# Editing a minibinder against a YbaK/EbsC family protein

The target is a YbaK/EbsC family protein from the Terrabacteria group.

Target sequence: MNTPNFNVYEAIISLLDKHHANYHVLDHEPEGQSELVSQIRGNDLSQGAKAMVLMVKVSKKTSQYYLAVIPANKQIDFDAIKELCPGAKRVMFAPPEKAEKLTNCTMGAVPPFSFHPELNLVVDPLLLKNEVIVFNAGKLDKSIFLSSESYIKTVNPQIKNIVK

Starting binder: EDPYEALQRPYRAIYRALRKALKGATSEEERARALQLMEGKRKEYRKERLALWREQDRRRRRQRRRRQRRQ

Computed backbone of the complex, before any changes:
Amino acid sequence: MNTPNFNVYEAIISLLDKHHANYHVLDHEPEGQSELVSQIRGNDLSQGAKAMVLMVKVSKKTSQYYLAVIPANKQIDFDAIKELCPGAKRVMFAPPEKAEKLTNCTMGAVPPFSFHPELNLVVDPLLLKNEVIVFNAGKLDKSIFLSSESYIKTVNPQIKNIVK
Amino acid sequence: EDPYEALQRPYRAIYRALRKALKGATSEEERARALQLMEGKRKEYRKERLALWREQDRRRRRQRRRRQRRQ
């Protein structure tokens, strides 16, 4: 029994084209680590959109999931994430299997887009001070350089201070 | 022909040469000089890439306006 494959890369391109976004696709050797891929692309590390799947425990039976997007040279403030979710008891990285199920991406390839209703996107405003942001686009060997203005118009993300 | 690849190609060659110089450095002065040159070249590359980005953006906007007029 085959599970239908959702192509995250094609979904991103379709969405960006629909909104007439300003972007450029760069093909490169596979790399998922922020510092290493920035060397391949030549971007300033602060332009990299580092997208991480977080699990927020609210009760024994209830967890909420966030896709936290920050500049690649920064780290998540877990207390700030906890404050986003009323009743939150604990914040941690989502288990890898769950993160891959929510994103349909290998770790390291997760873009700053959520296509899953259970995955709540939140973006730190420091990333959006860049004229151009860059990220792995659902594949380890494809990056997208995207206008921050286009990103905001296309995605309309929740914007919160979530870096340390 | 990808203009971003064309732009990046000579910088990759420069980076390779500077990484060799860094690896072969025998003094802190030589090491610091190699690092400074590498940083300068990365800044130069990023500036040129942004200029290319802005030129491509202008081209994209012109093409969009032409298509809208034809509709």

The structures and binding effects described here, however plausible, are all computed rather than measured.

## The binder's two helices

Round 1 applies Y4F/Y15M/R42K to the starting design. On binder helix 1, Y4 lies against target H24 and Y15 has no lasting contact; on helix 2, R42 grazes target Q39. The set is predicted to be helpful and becomes the template, the best design so far, on which further edits are made.

F4 stays against target H24, and M15 brushes Q39. K42 hydrogen-bonds to target S38 and the N43 backbone while packing on G42 and N43. Binder Q8 also gains contact with target L26, and binder Y11 with G42 and the Q39 backbone. A closer fit along this stretch may explain the gain, though no edit can be credited alone.

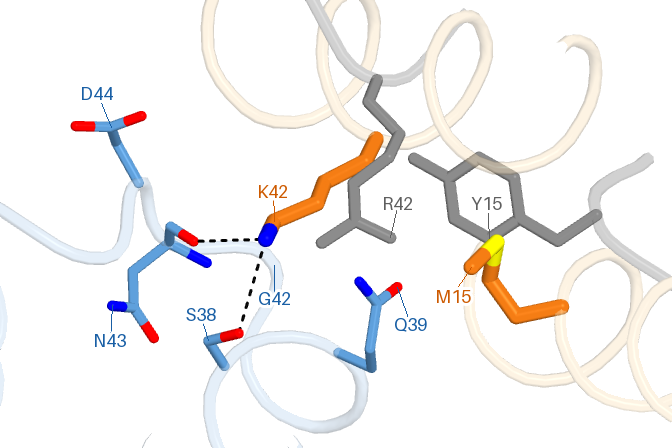
R42K and Y15M near target S38, Q39 and G42–D44, with old side chains in gray, new ones in orange and target residues in blue. Here and below, any dashes link polar atoms that lie close in one sampled model; the text counts only contacts that most of the models share.

Round 2 tries Q8P/R46L/W53R. Binder Q8 rests on target L26, R46 on target N43 and D44, and W53 across target N22, Y23, V132 and F145–S147. The combination is predicted to be very harmful, and the binder has no reliable placement. Replacing a broad indole with a charged chain could be responsible, but so could a helix-disrupting proline or a leucine beside a polar loop.

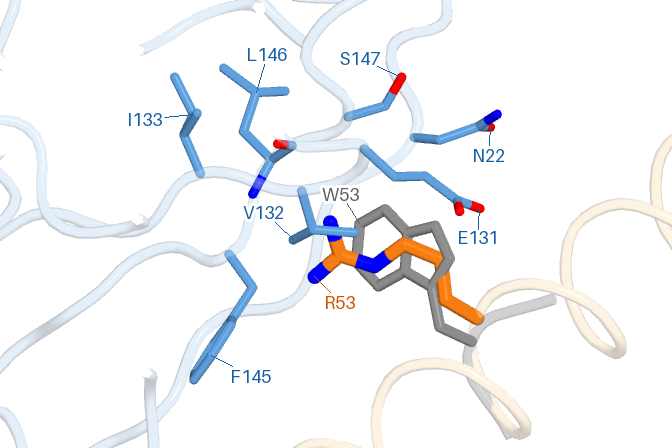
W53R near target N22, E131–I133 and F145–S147, with the variant laid onto the earlier design's pose.

In round 3, R19S/R49D/R64N replaces three arginines: R19 grazes target Q39, R49 hydrogen-bonds to target H24 and lies on F145, and R64 bonds to and packs against target H20. This is predicted to be strongly harmful, leaving the binding mode uncertain. All three replacements are shorter, so lost reach is a plausible cause.

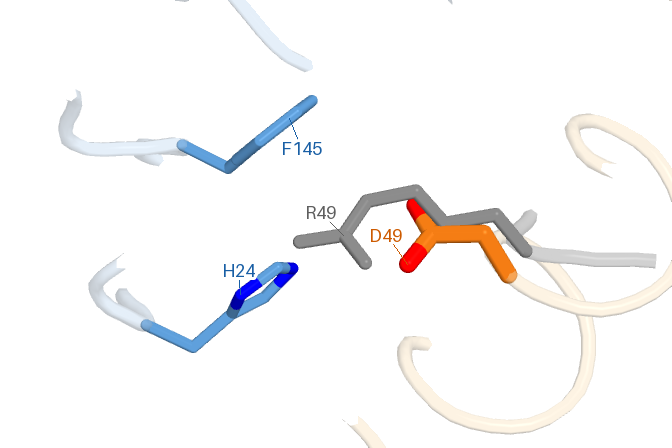
R49D beside target H24 and F145.

## Helix 2, from target E131 to H20

Round 4 makes L50M, where the leucine only skims target E131 and V132. The edit is predicted to be harmful, and L50 stays. Methionine does pack on target V132, so the contacts do not explain the loss.

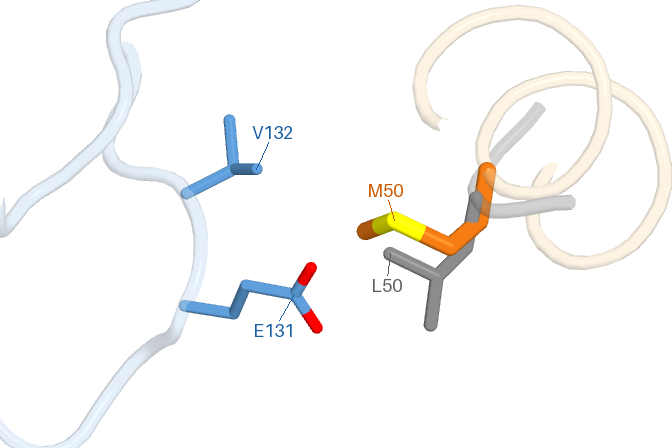
L50M beside target E131 and V132.

Round 5 combines M15F/R54T/R60Y. M15 brushes target Q39, R54 forms a salt bridge with target E131, and R60 hydrogen-bonds to and lies against target N22. Together they are predicted to be very harmful, and no dependable complex emerges. Losing either arginine's polar interaction might account for this, but the edits cannot be separated.

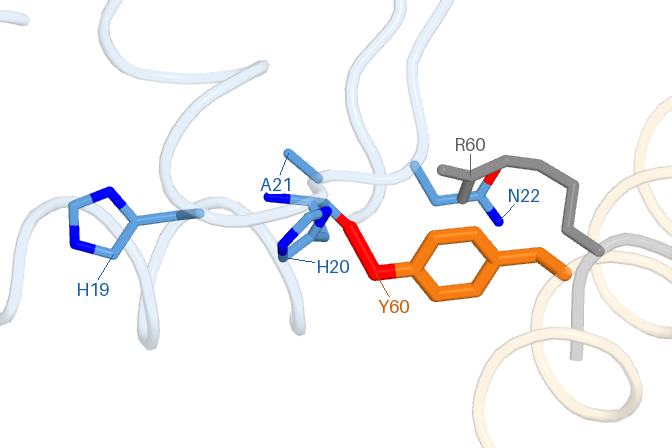
R60Y near target H19–N22.

Round 6 changes just one of those positions with R60I, again replacing the arginine that bonds to target N22. Even alone, it is predicted to be severely harmful, with the binder's position unresolved. A short, branched hydrocarbon cannot hydrogen-bond to that amide, which suggests the site needs a long polar side chain.

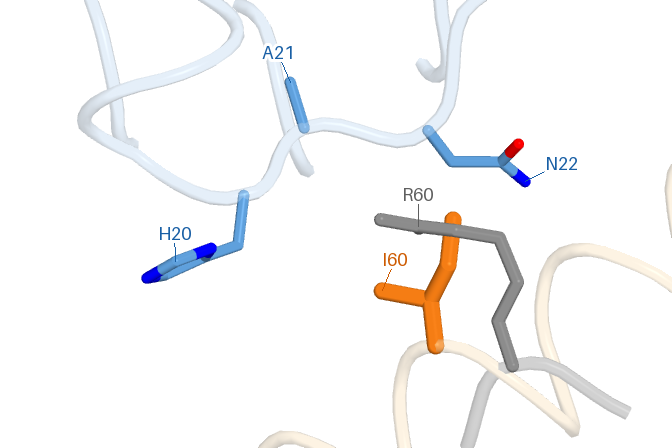
R60I beside target H20, A21 and N22.

## The target's S38–D44 stretch and the E131 loop

Round 7 tests K42Q. The lysine bonds to target S38 and the N43 backbone, and packs on G42 and N43. The swap is predicted to be harmless but brings no gain, so the template keeps K42. Glutamine bonds to the backbones of target S38 and N43 and still covers G42, so hydrogen bonding probably matters more here than charge.

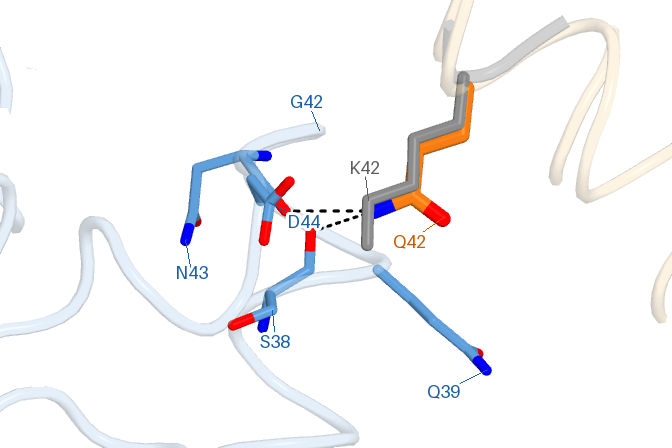
K42Q near target S38, Q39 and G42–D44.

Round 8 makes R54Y, at the arginine paired with target E131. It is predicted to be highly harmful, and the model cannot seat the binder with confidence. Tyrosine offers the carboxylate no positive charge, so the missing salt bridge is the likely reason.

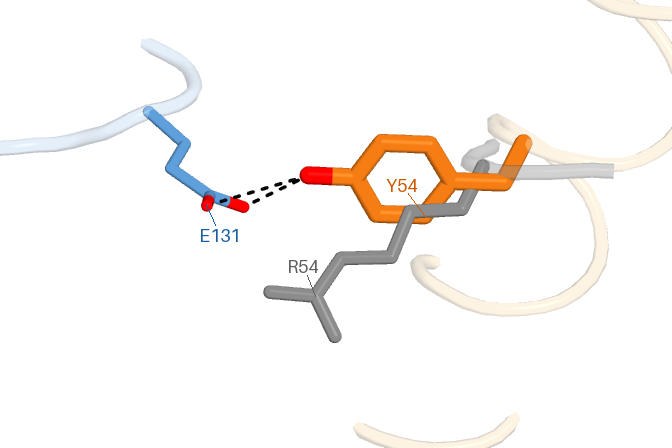
R54Y beside target E131.

## Helix 1 and its neighbors on helix 2

Round 9 introduces R12L, where the arginine hydrogen-bonds to the backbone of target D27. This edit is predicted to be very harmful. Leucine packs on target I40 instead, and binder K42 loses its bond to target S38. The new hydrophobic contact apparently cannot make up for the polar ones.

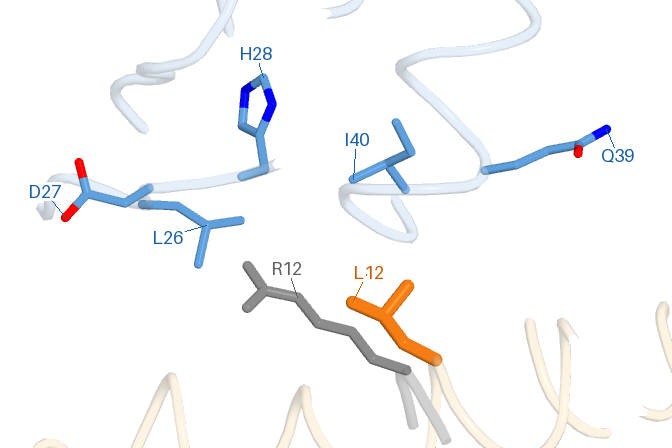
R12L among target L26–H28, Q39 and I40.

Round 10 brings Q8T/K42Q/Y45D. Q8 lies on target L26, K42 engages target S38, G42 and N43, and Y45 covers target G42. The trio is predicted to be strongly harmful, with no trustworthy arrangement of the chains. Since K42Q was tolerated alone, suspicion falls on the other two. Aspartate, for instance, removes a ring from the glycine and brings negative charge near target D44.

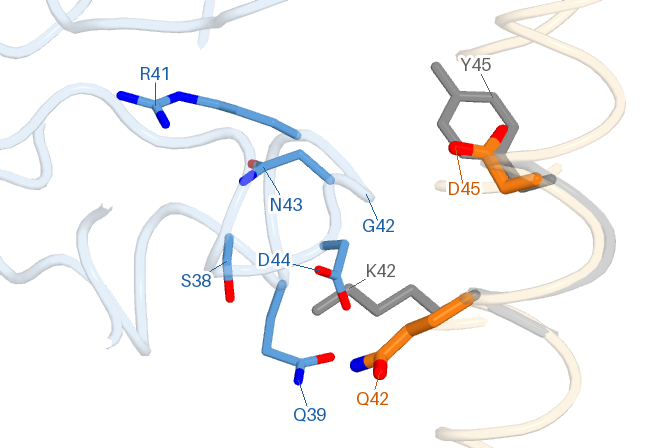
K42Q and Y45D near target S38, Q39 and R41–D44, with the variant laid onto the earlier design's pose.

In round 11 the edits are F4R/Y45W/R54H. F4 packs on target H24, Y45 on target G42, and R54 pairs with target E131. The result is predicted to be very harmful, and the docking is uncertain. Histidine, shorter and mostly neutral, is unlikely to preserve the salt bridge, although the other edits may contribute.

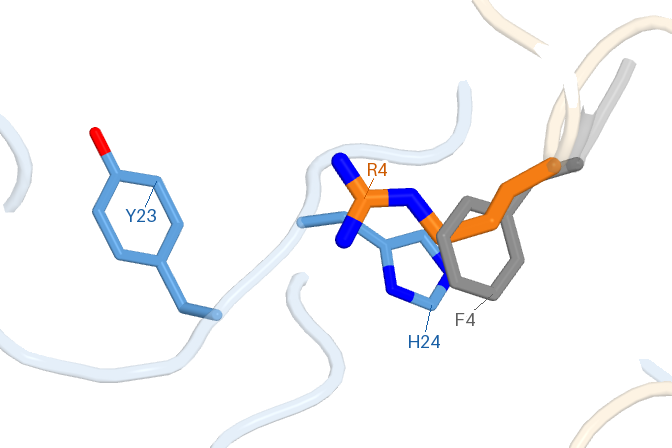
F4R beside target Y23 and H24.

Round 12 trims the glutamine resting on target L26 with Q8A. This is predicted to be harmful, so Q8 remains. Alanine makes no lasting contact, and binder R49 trades its bond to target H24 for bonds to the R41 and G42 backbones. Glutamine's length may both cover L26 and help hold the binder in place.

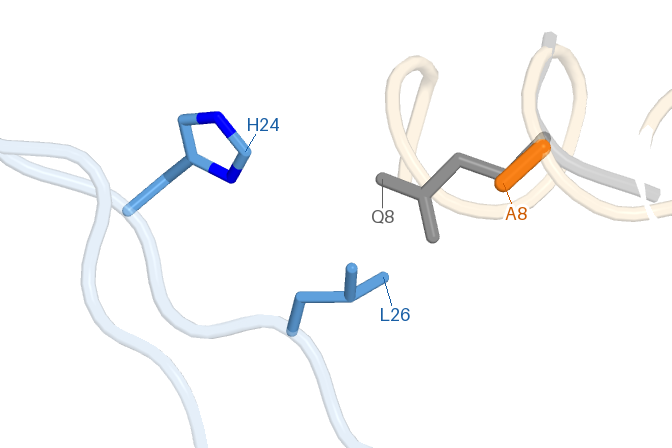
Q8A near target H24 and L26.

## Facing target H24 and F145

Round 13 tries R49Q, at the arginine that bonds to target H24 and packs on F145. The change is predicted to be severely harmful, leaving no well-defined complex. Glutamine can hydrogen-bond, but may be too small to serve both rings.

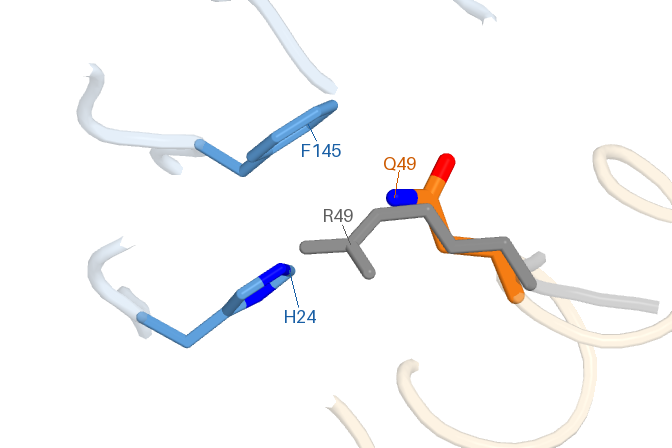
R49Q beside target H24 and F145.

Round 14 replaces the same arginine, with the same contacts, through R49Y. Tyrosine is predicted to be helpful, and it joins the template. It keeps the hydrogen bond to target H24 and packs on both H24 and F145. Size and a flat polar group, which arginine and tyrosine share, seem to count for more than charge.

The effects also spread. Binder Y45 gains a bond to the target R41 backbone, and binder R12 exchanges its bond to target D27 for packing on L26 and a salt bridge with E29. Binder D2 and K42 lose their bonds to target H24 and S38, respectively.

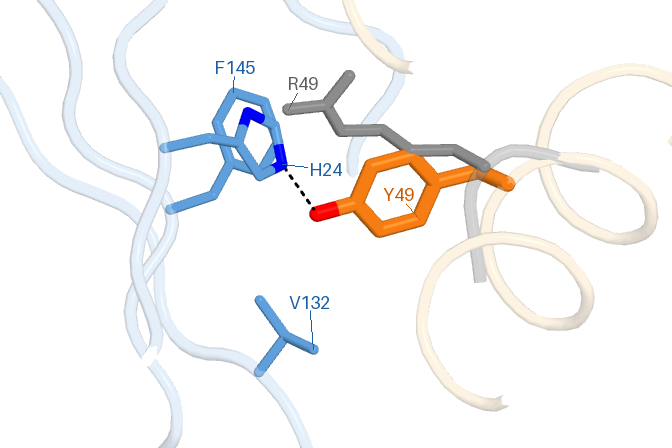
R49Y near target H24, V132 and F145.

## Helix 1 near target L26–E29

Round 15 makes R16L, at an arginine with no persistent target contact. It is predicted to be harmless, with essentially no change, and is not carried forward. Leucine makes no steady contact either, presumably because the position lies outside the interface.

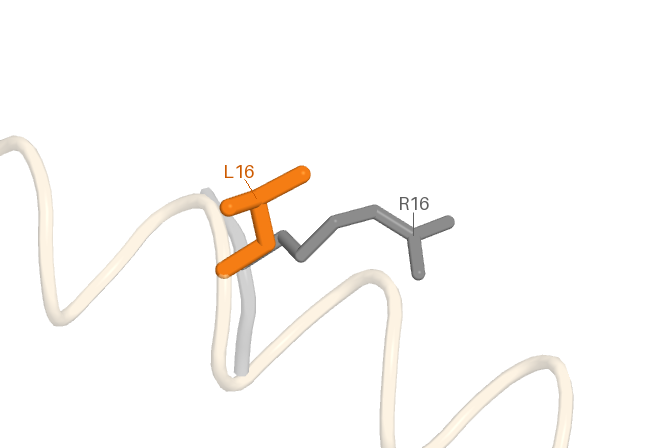
R16L, with no target residue close enough to be drawn.

Round 16 tests R12Y. The arginine now lies along target L26 and H28 and pairs with E29. The edit is predicted to be very harmful, and the binder finds no convincing position. Taken with R12L, this suggests that neither an aliphatic nor an aromatic group replaces arginine's reach and charge beside this acidic loop.

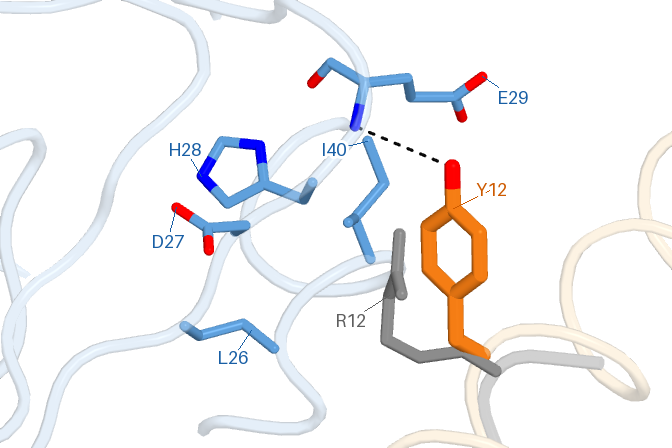
R12Y near target L26–E29 and I40.

## Across the target's strands and the G42 loop

Round 17 combines K42L/W53H/D57V. In this template K42 only skims target S38, G42 and N43; W53 spans target N22, H24, V132, L146 and S147; and D57 hydrogen-bonds to target N22. The set is predicted to be highly harmful, with the binding geometry in doubt. A smaller ring and two side chains unable to hydrogen-bond are all plausible causes.

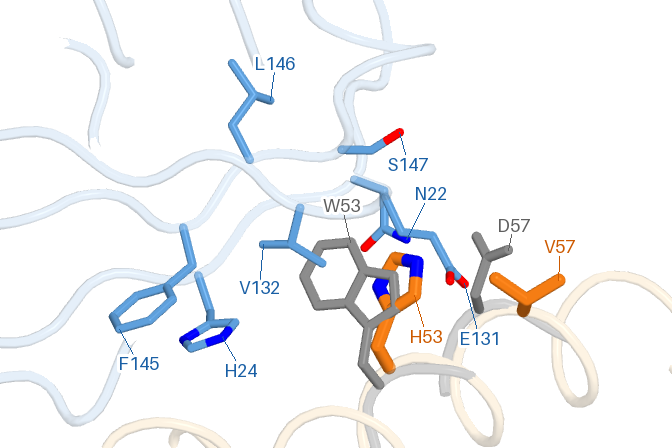
W53H and D57V near target N22, H24, E131, V132 and F145–S147, with the variant laid onto the earlier design's pose.

Round 18 makes R46Q, where the arginine packs against target D44. It is predicted to be helpful and enters the template. Glutamine hydrogen-bonds to the backbone of target G42. Binder K42 regains its bond to target S38, and binder R12 its bond to the D27 backbone, while leaving L26. The arginine had no salt bridge to lose, and a shorter amide probably fits this loop better.

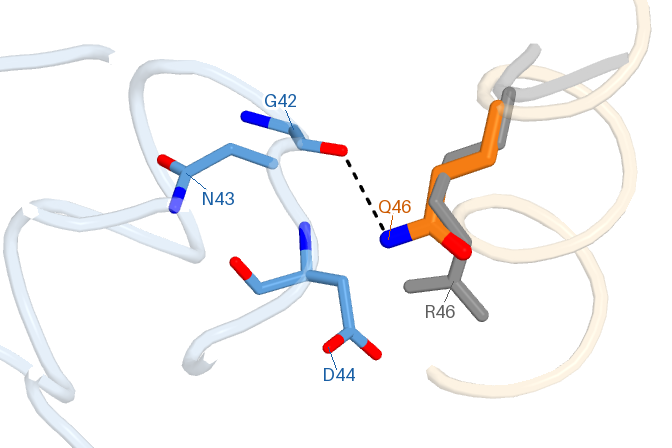
R46Q beside target G42, N43 and D44.

Round 19 tries Y11W/Y49H/R54K. Y11 bonds to the target Q39 backbone and covers G42, Y49 bonds to target H24 and packs on it and F145, and R54 pairs with target E131. These substitutions are predicted to be very harmful, and the template stands.

Binder H49 keeps the tyrosine's contacts, but W11 retains only the packing and K54 hardly reaches target E131. Binder R12 loses target D27 and H28, and binder R19 its salt bridge to E29, although W53 adds target Y23 and F145. The lost polar contacts probably outweigh the extra packing, with no single edit isolated.

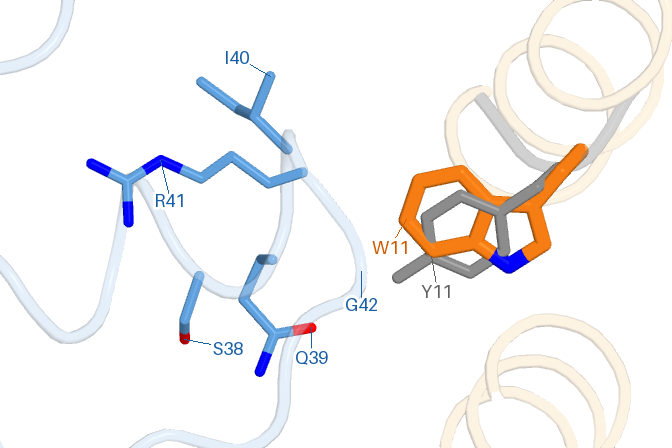
Y11W near target S38–G42.

## What this target wants

The best design carries Y4F/Y15M/R42K/R46Q/R49Y. It is predicted to bind far better than the start, with a confidently modelled interface.

Final binder: EDPFEALQRPYRAIMRALRKALKGATSEEERARALQLMEGKKKEYQKEYLALWREQDRRRRRQRRRRQRRQ

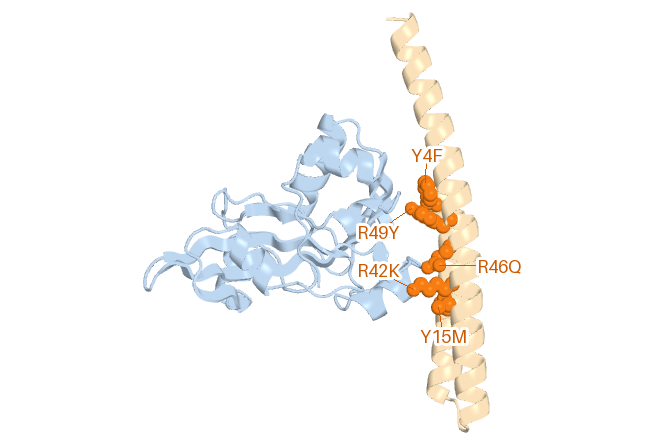
The whole final complex, with the target in pale blue, the binder in pale orange and side chains that differ from the start as orange spheres.

On the target's strands, the predictions favor large, flat side chains. Binder Y49 bonds to H24 and covers F145, and is preferred to arginine and especially glutamine. Binder F4 also lies on H24, and W53 spreads from N22 to V132, L146 and S147, though neither position was varied alone. Binder Q8, over target L26, does better than alanine.

Along target S38–N43, they favor hydrogen bonding, largely to the backbone: lysine or glutamine at binder position 42, and glutamine at 46. Binder Y11 and Y45 add backbone bonds while covering target G42.

Around the edges, they favor arginine at binder position 12 for target D27–E29, at 54 for E131, and at 60 for H20 and N22. Binder D57 also bonds to target N22, while R19 and R61 pair with target E29 and E149, though their individual worth is untested.

Above all, the predictions argue against putting hydrophobic or aromatic residues at binder positions 12, 54 and 60. Extra packing is no guarantee of improvement, as L50M and R12L show. The favored side chains are those that pack while keeping a polar group within reach of its partner.